# Designing a nanobody against 8-oxo-dGTP diphosphatase

The target, 8-oxo-dGTP diphosphatase from Gammaproteobacteria: MKQVDVAVGIIKRESQTYICKRPEDKHQGGLWEFPGGKIEVGESVAQALSRELHEEVAIRVHSTEEFMRIEHDYGDKHVCLHIHTVADFSGEPHGAEGQQGAWVDIAALNDYAFPEANVAIINKLLEQS

The starting nanobody, numbered sequentially along its chain: EVQLVESGGGLVQPGGSLTLSCAASGFTFKNLMMAWYRQAPGKKRELVAYISADGRTNYMKSVKGRFTISRDNAKNSVYLQMNSLRAEDTAVYYCAAPLLAPVGDYWGQGTLVTVSS

Computed backbone of the complex, before any changes:
């Protein structure tokens, strides 16, 4: 069983978070997601988020804070999600890879369709708001 | 080995019905949302419907009220009941288990639905 470590960034500004929607003919097509990506060998979670968020949404991350950790077995792989909040960044997020993106109220996250793995993230965000 | 195998496609007249089935193996089916996508000739693939692990459903506007997605966790299967079919529903229909982008999705090979008089 392969181990995959994924960094997930909850980009926050006031009561809003930035989420992305991939085109329907790509991975997770038609669904929303928090931006992030695989943690590479030798990277910390913060380093992976800095690299991935610059690539995906064109921001420079200055620091991150640990928010939660989720493990899930998909049969052929074991995935660990390392979820950090990202409130200390510069630049304005936008879909640097051609994806749709939006600032959304955290209180309204249940109005958006996310993959199952993100449900626990959203529930924790809603409890803290 | 992860497999998603669609069945139930075929030729049907406008106004007719079909039920698509998707049998899943090689992963923990009950923990994942499942979705149907379709791709018409010359068009981009589009999300048709999804069903969450706990049974919540959603549909694209053009099929709402005509299509019903359901799942049977005991049989590791997801279904798409298609009623009141129209010519514009003609497409290859794919069963999918959407995951996070960096992990990848599980996809079936597709089943063709042709709606023609």
């Amino acid at each position: 069983m392969k181990q995959v470590d994924v960094a997930v960034g909850i980009i926050k500004r006031e009561s809003q978070t930035y989420i992305c929607k991939r085109p329907e003919d790509k991975h997770q097509g038609g669904l929303w997601e928090f931006p992030g990506g695989k943690i590479e060998v030798g990277e910390s979670v913060a380093q992976a988020l800095s690299r991935e968020l610059h690539e995906e949404v064109a921001i420079r991350v200055h620091s991150t804070e640990e928010f939660m950790r989720i493990e899930h077995d998909y049969g052929d792989k074991h995935v660990c999600l390392h979820i950090h909040t990202v409130a200390d960044f510069s630049g304005e997020p936008h879909g640097a890879e051609g994806q749709q993106g939006a600032w959304v109220d955290i209180a309204a996250l249940n109005d958006y369709a996310f993959p199952e793995a993100n449900v626990a993230i959203i529930n924790k965000l809603l409890e803290q708001s | 080995e992860v497999q998603l195998v669609e069945s139930g496609g075929g030729l049907v007249q406008p106004g007719g019905s079909l039920t698509l089935s998707c049998a899943a193996s090689g992963f923990t089916f009950k923990n994942l949302m499942m979705a149907w996508y379709r791709q018409a000739p010359g068009k981009k693939r589009e999300l048709v419907a999804y069903i969450s692990a706990d049974g919540r459903t959603n549909y694209m506007k053009s099929v709402k009220g005509r299509f019903t997605i359901s799942r049977d966790n005991a049989k590791n299967s997801v279904y798409l009941q298609m009623n009141s079919l129209r010519a514009e529903d003609t497409a290859v229909y794919y069963c999918a288990a959407p995951l996070l982008a960096p992990v990848g999705d599980y996809w079936g090979q597709g089943t063709l639905v042709t709606v023609s008089s």

All structures and binding effects described here are computed predictions rather than measurements.

## CDR3 and its neighbors

The first variant combines the nanobody replacements Phe27→Asn, Pro98→Glu and Leu99→Asn, and predicted binding is much weaker. Originally, Phe27 in CDR1 grazes target Tyr74, while Pro98 and Leu99 in CDR3 rest against target Leu31 and Tyr74, respectively. The variant cannot be placed reliably, but polar side chains plausibly suit these hydrophobic partners poorly.

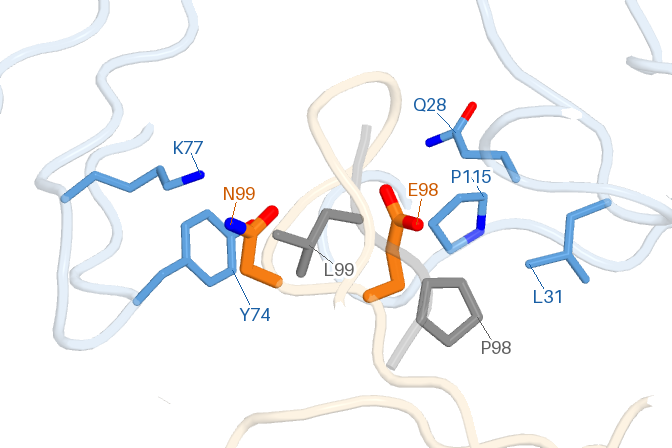
Pro98→Glu and Leu99→Asn overlaid on the earlier pose, with old side chains gray, new ones orange, and target residues including Leu31 and Tyr74 blue. In every panel, a dashed line is a polar contact in that particular model; the discussion ignores those that don't recur across predictions.

Leu99→Thr, Leu100→His and Asp105→Leu are together predicted to be damaging. The original Leu100 lies against target Leu81 and Ala117, and Asp105 hydrogen-bonds to the backbone of target Gln28. The new contacts are uncertain, though the variant gives up both hydrophobic surface and that bonding side chain.

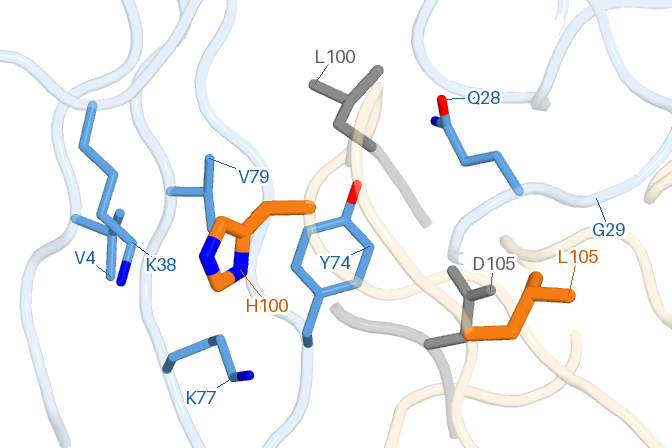
Leu100→His and Asp105→Leu overlaid on the earlier pose, near target Gln28, Tyr74 and Val79.

With Tyr50→Arg, Pro98→Gly and Leu99→Pro, predicted binding is far weaker. Tyr50 in CDR2 normally covers target Leu31 and Ala113, an unpromising place for a charge. Glycine and proline may also reshape CDR3, but no dependable structure shows this.

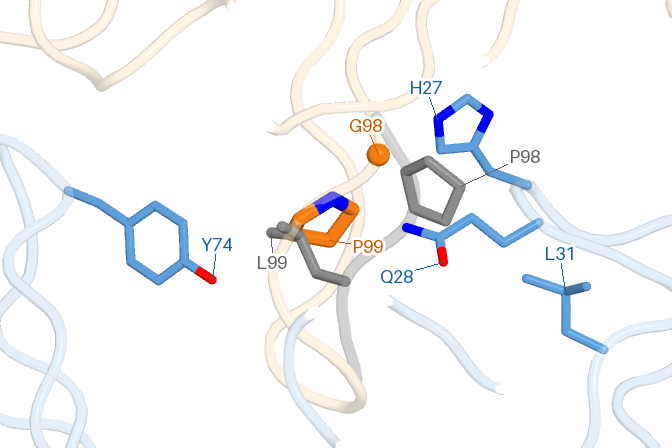
Pro98→Gly and Leu99→Pro with target His27, Gln28, Leu31 and Tyr74.

## Around nanobody positions 33 and 103

Pairing Met33→Leu with Ala101→Pro is predicted to be harmful. In the starting design, Met33 of CDR1 meets target Phe114 and Pro115, and the Ala101 backbone hydrogen-bonds to target Gln28. The variant's placement is unresolved; branched leucine might fit poorly, or proline might strain the loop.

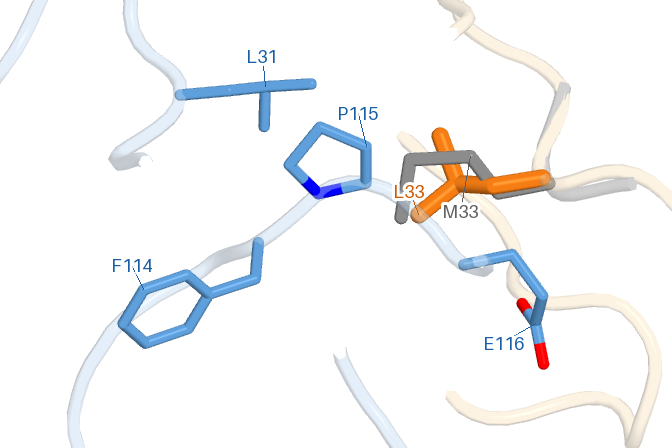
Met33→Leu with target Leu31, Phe114, Pro115 and Glu116.

Thr28→Arg, Leu32→Val and Met33→Trp, all in CDR1, make predicted binding much weaker. Beforehand, Thr28 skims target Asp73 and Leu32 leans on target Tyr74. Valine may be too short or tryptophan too bulky, but without a trustworthy pose the cause stays open.

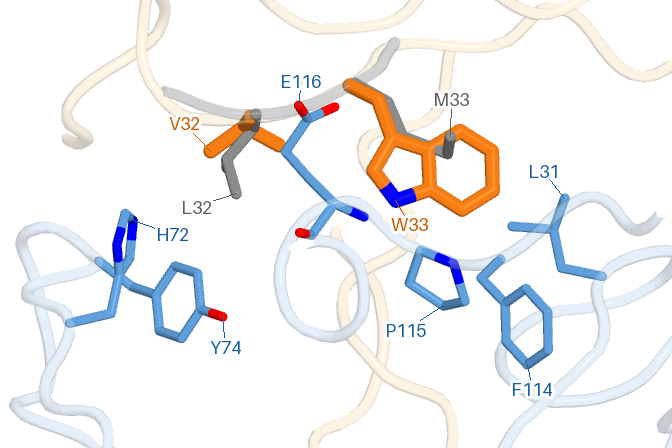
Leu32→Val and Met33→Trp overlaid on the earlier pose, near target Tyr74, Phe114 and Pro115.

The combination of Phe27→Ala, Val103→Leu and Tyr106→Ile is predicted to be damaging. Val103 originally touches target Lys77 and Val79, while Tyr106 hydrogen-bonds to target Asp76 and the Tyr74 backbone. No reliable arrangement emerges, although losing the tyrosine's ring and hydroxyl is a plausible cost.

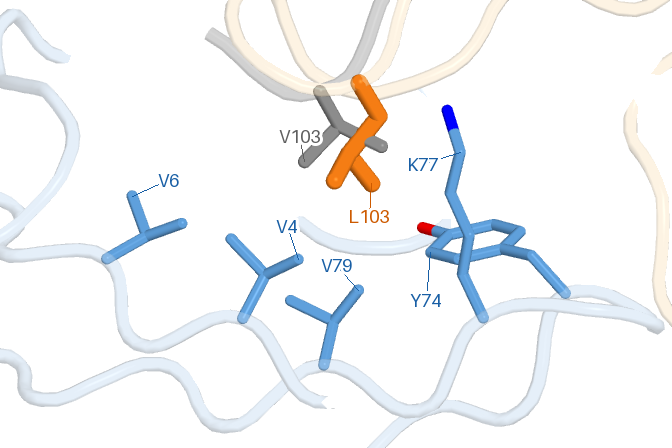
Val103→Leu with target Val4, Val6, Lys77 and Val79.

Asn31→Gly with Val103→Ile is predicted to be advantageous, and this variant succeeds the starting sequence as the working design. Position 31 still only brushes target Glu116. The larger Ile103 reaches target Val4 as well as Lys77 and Val79, and the Ala101 backbone gains a hydrogen bond to target Glu33. Hydrogen bonds to target Gln28, Gly29 and Lys77 disappear. Fuller hydrophobic contact may outweigh those losses, though neither replacement is tested alone.

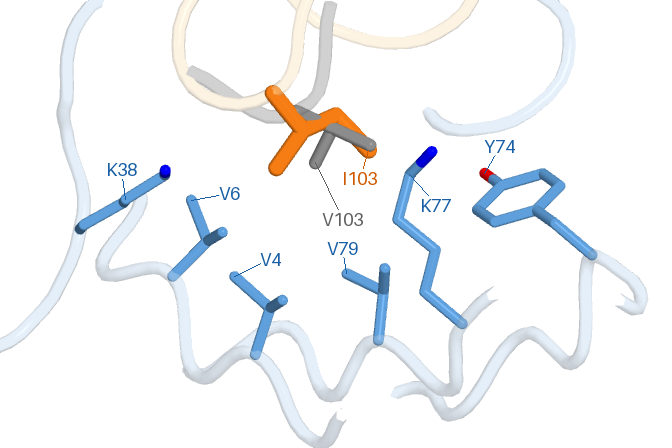
Val103→Ile with target Val4, Val6, Lys77 and Val79.

Adding Met33→Leu, Pro98→Met and Leu99→Tyr leaves predicted binding far weaker. In the working design, Met33 and Pro98 share target Leu31 and Pro115, and Leu99 adjoins target Tyr74. The new shapes may crowd these surfaces, but the model is too uncertain to tell.

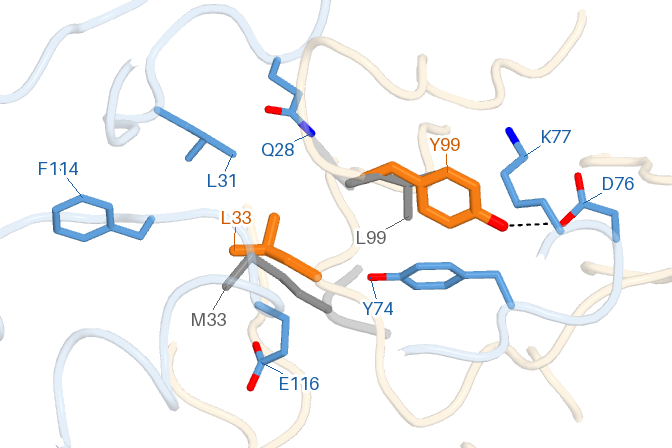
Met33→Leu and Leu99→Tyr with target Leu31, Tyr74 and Phe114.

Gly31→Arg, Met33→Lys and Ala53→His are jointly predicted to be harmful. Arg31 scarcely reaches target Glu116, whereas His53 in CDR2 hydrogen-bonds to it. Lys33 bonds to the backbone of target Phe114 but loses contact with target Leu31. The new bonds may not repay the cost of removing polar groups from water.

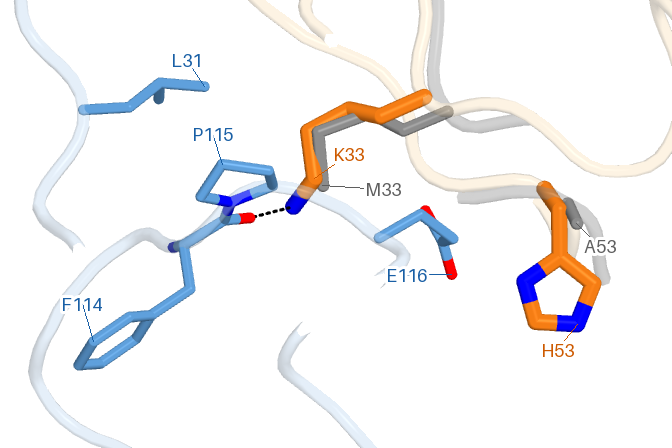
Met33→Lys and Ala53→His with target Leu31, Phe114, Pro115 and Glu116.

## CDR1 and the end of CDR3

Thr28→Arg alone makes predicted binding stronger and joins the working design. Threonine hardly engages target Asp73 and Tyr74. The long, positive arginine forms a salt bridge with Asp73, lies along Tyr74 and Gly75, and shares a backbone-to-backbone hydrogen bond with Tyr74. The earlier setback involving Arg28 therefore probably arises from its companions at positions 32 and 33.

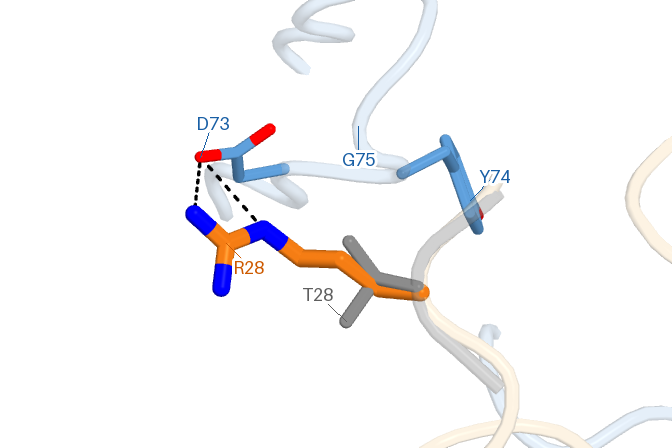
Thr28→Arg with target Asp73, Tyr74 and Gly75.

Next, Ala53→Thr and Asp105→Pro are predicted to be severely damaging. Thr53 adds a hydrogen bond to target Glu116, but proline removes the salt bridge that Asp105 now makes with target Arg22. Neighboring Tyr106 and Trp107 also lose packing against target Asp76 and Glu24, suggesting a disturbance at the end of CDR3.

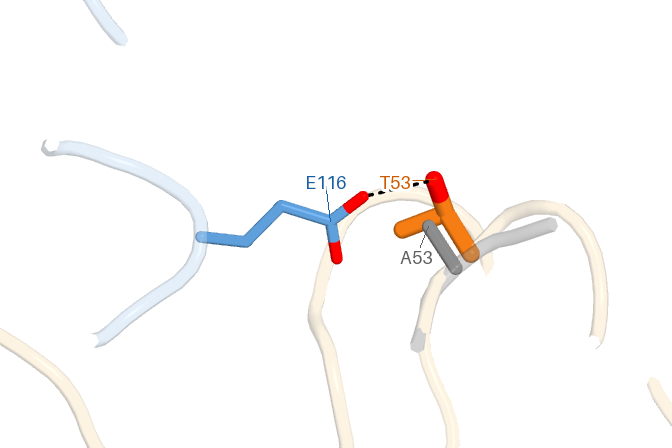
Ala53→Thr with target Glu116.

When Arg28→Ser accompanies Asp105→Gly, predicted binding is much weaker. Serine hydrogen-bonds to the backbone of target Asp73, and glycine only grazes target Gln28. The salt bridges to target Asp73 and Arg22 both vanish, which likely explains much of the decline.

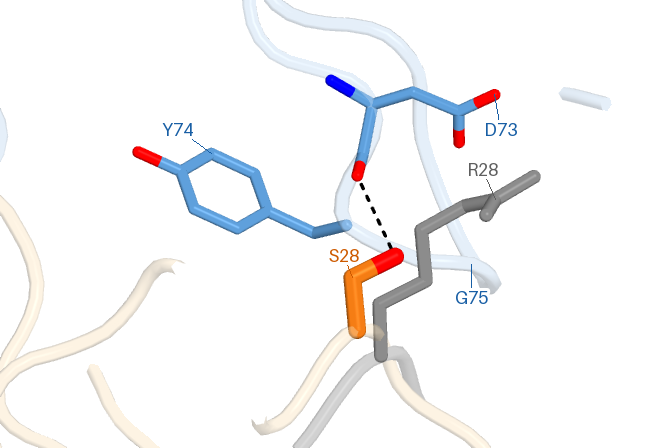
Arg28→Ser with target Asp73, Tyr74 and Gly75.

Pro102→Ser plus Tyr106→Val is predicted to be very harmful. Ser102 stays against target Gly37 but loses Val6. Val106 makes no lasting contact, forfeiting tyrosine's hydrogen bonds to target Asp76 and Lys77. Arg28 also loses its salt bridge, so the damage appears to spread to CDR1.

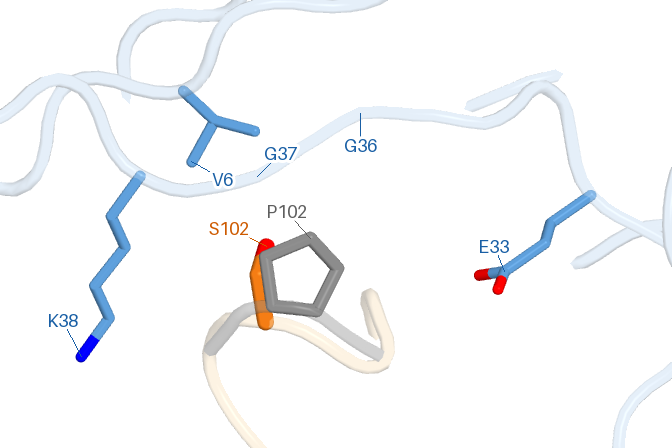
Pro102→Ser with target Val6, Glu33 and Gly37.

## The nonpolar stretch of CDR3

Asp54→Arg, Pro98→Ile and Pro102→Ala are predicted to be helpful, and all enter the working design. Position 54 in CDR2 has no persistent target contact before or after. Ile98 retains target Leu31 and Pro115, while Ala102 keeps target Gly37 but loses Val6. Leu100 gains contact with target Pro115 as Met33 releases Pro115 and Glu116. These exchanges do not clearly explain the gain.

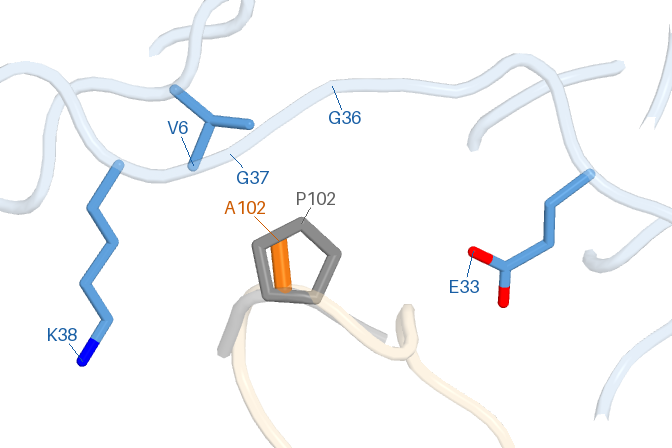
Pro102→Ala with target Val6, Glu33 and Gly37.

With Leu99→Val and Tyr106→Glu, predicted binding is far weaker, so the working design stands. Leu99 had rested against target Tyr74, and Tyr106 had bonded to target Asp76. No convincing pose is found, but valine may fall short of the ring, and glutamate may repel the aspartate.

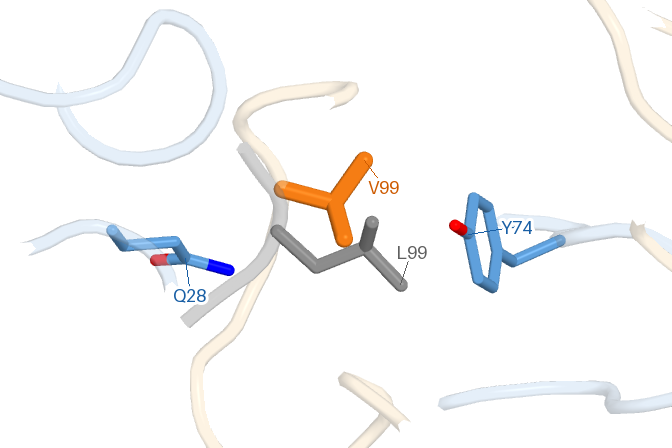
Leu99→Val with target Gln28 and Tyr74.

## The whole interface

The best design carries Thr28→Arg, Asn31→Gly, Asp54→Arg, Pro98→Ile, Pro102→Ala and Val103→Ile. Its interface is modeled with confidence, and predicted binding is much stronger than at the start.

Its sequence is: EVQLVESGGGLVQPGGSLTLSCAASGFRFKGLMMAWYRQAPGKKRELVAYISARGRTNYMKSVKGRFTISRDNAKNSVYLQMNSLRAEDTAVYYCAAILLAAIGDYWGQGTLVTVSS

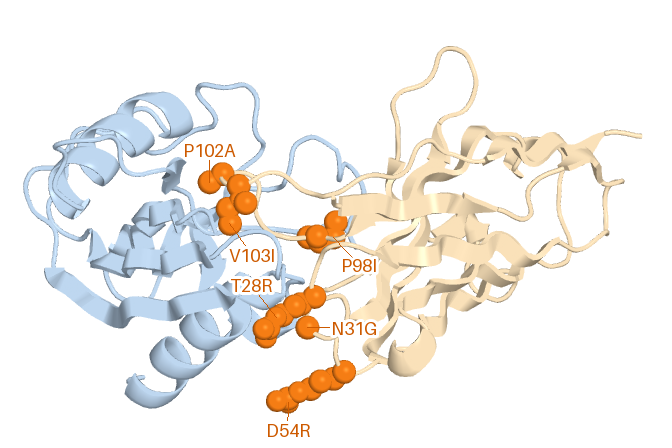
The final complex, with the target pale blue, the nanobody pale orange, and side chains that differ from the start as orange spheres.

The predictions favor a nonpolar CDR3 stretch: Ile98 against target Leu31 and Pro115, Leu99 against target Tyr74, Leu100 against target Leu81 and Ala117, and Ile103 against target Val79. Small alanines fit at 101 and 102, beside target Glu33 and Gly37, while Met33 and Tyr50 help cover target Leu31.

Around this core, they favor complementary polar groups: a positive Arg28 for target Asp73, a negative Asp105 for target Arg22, and a hydrogen-bonding Tyr106 for target Asp76. Only Arg28 is supported by an isolated replacement. The grouped variants suggest avoiding polar side chains at 98 to 100, glycine or proline at 105, and the loss of Met33, Leu99 or Tyr106, since every variant replacing any of those three has weaker predicted binding.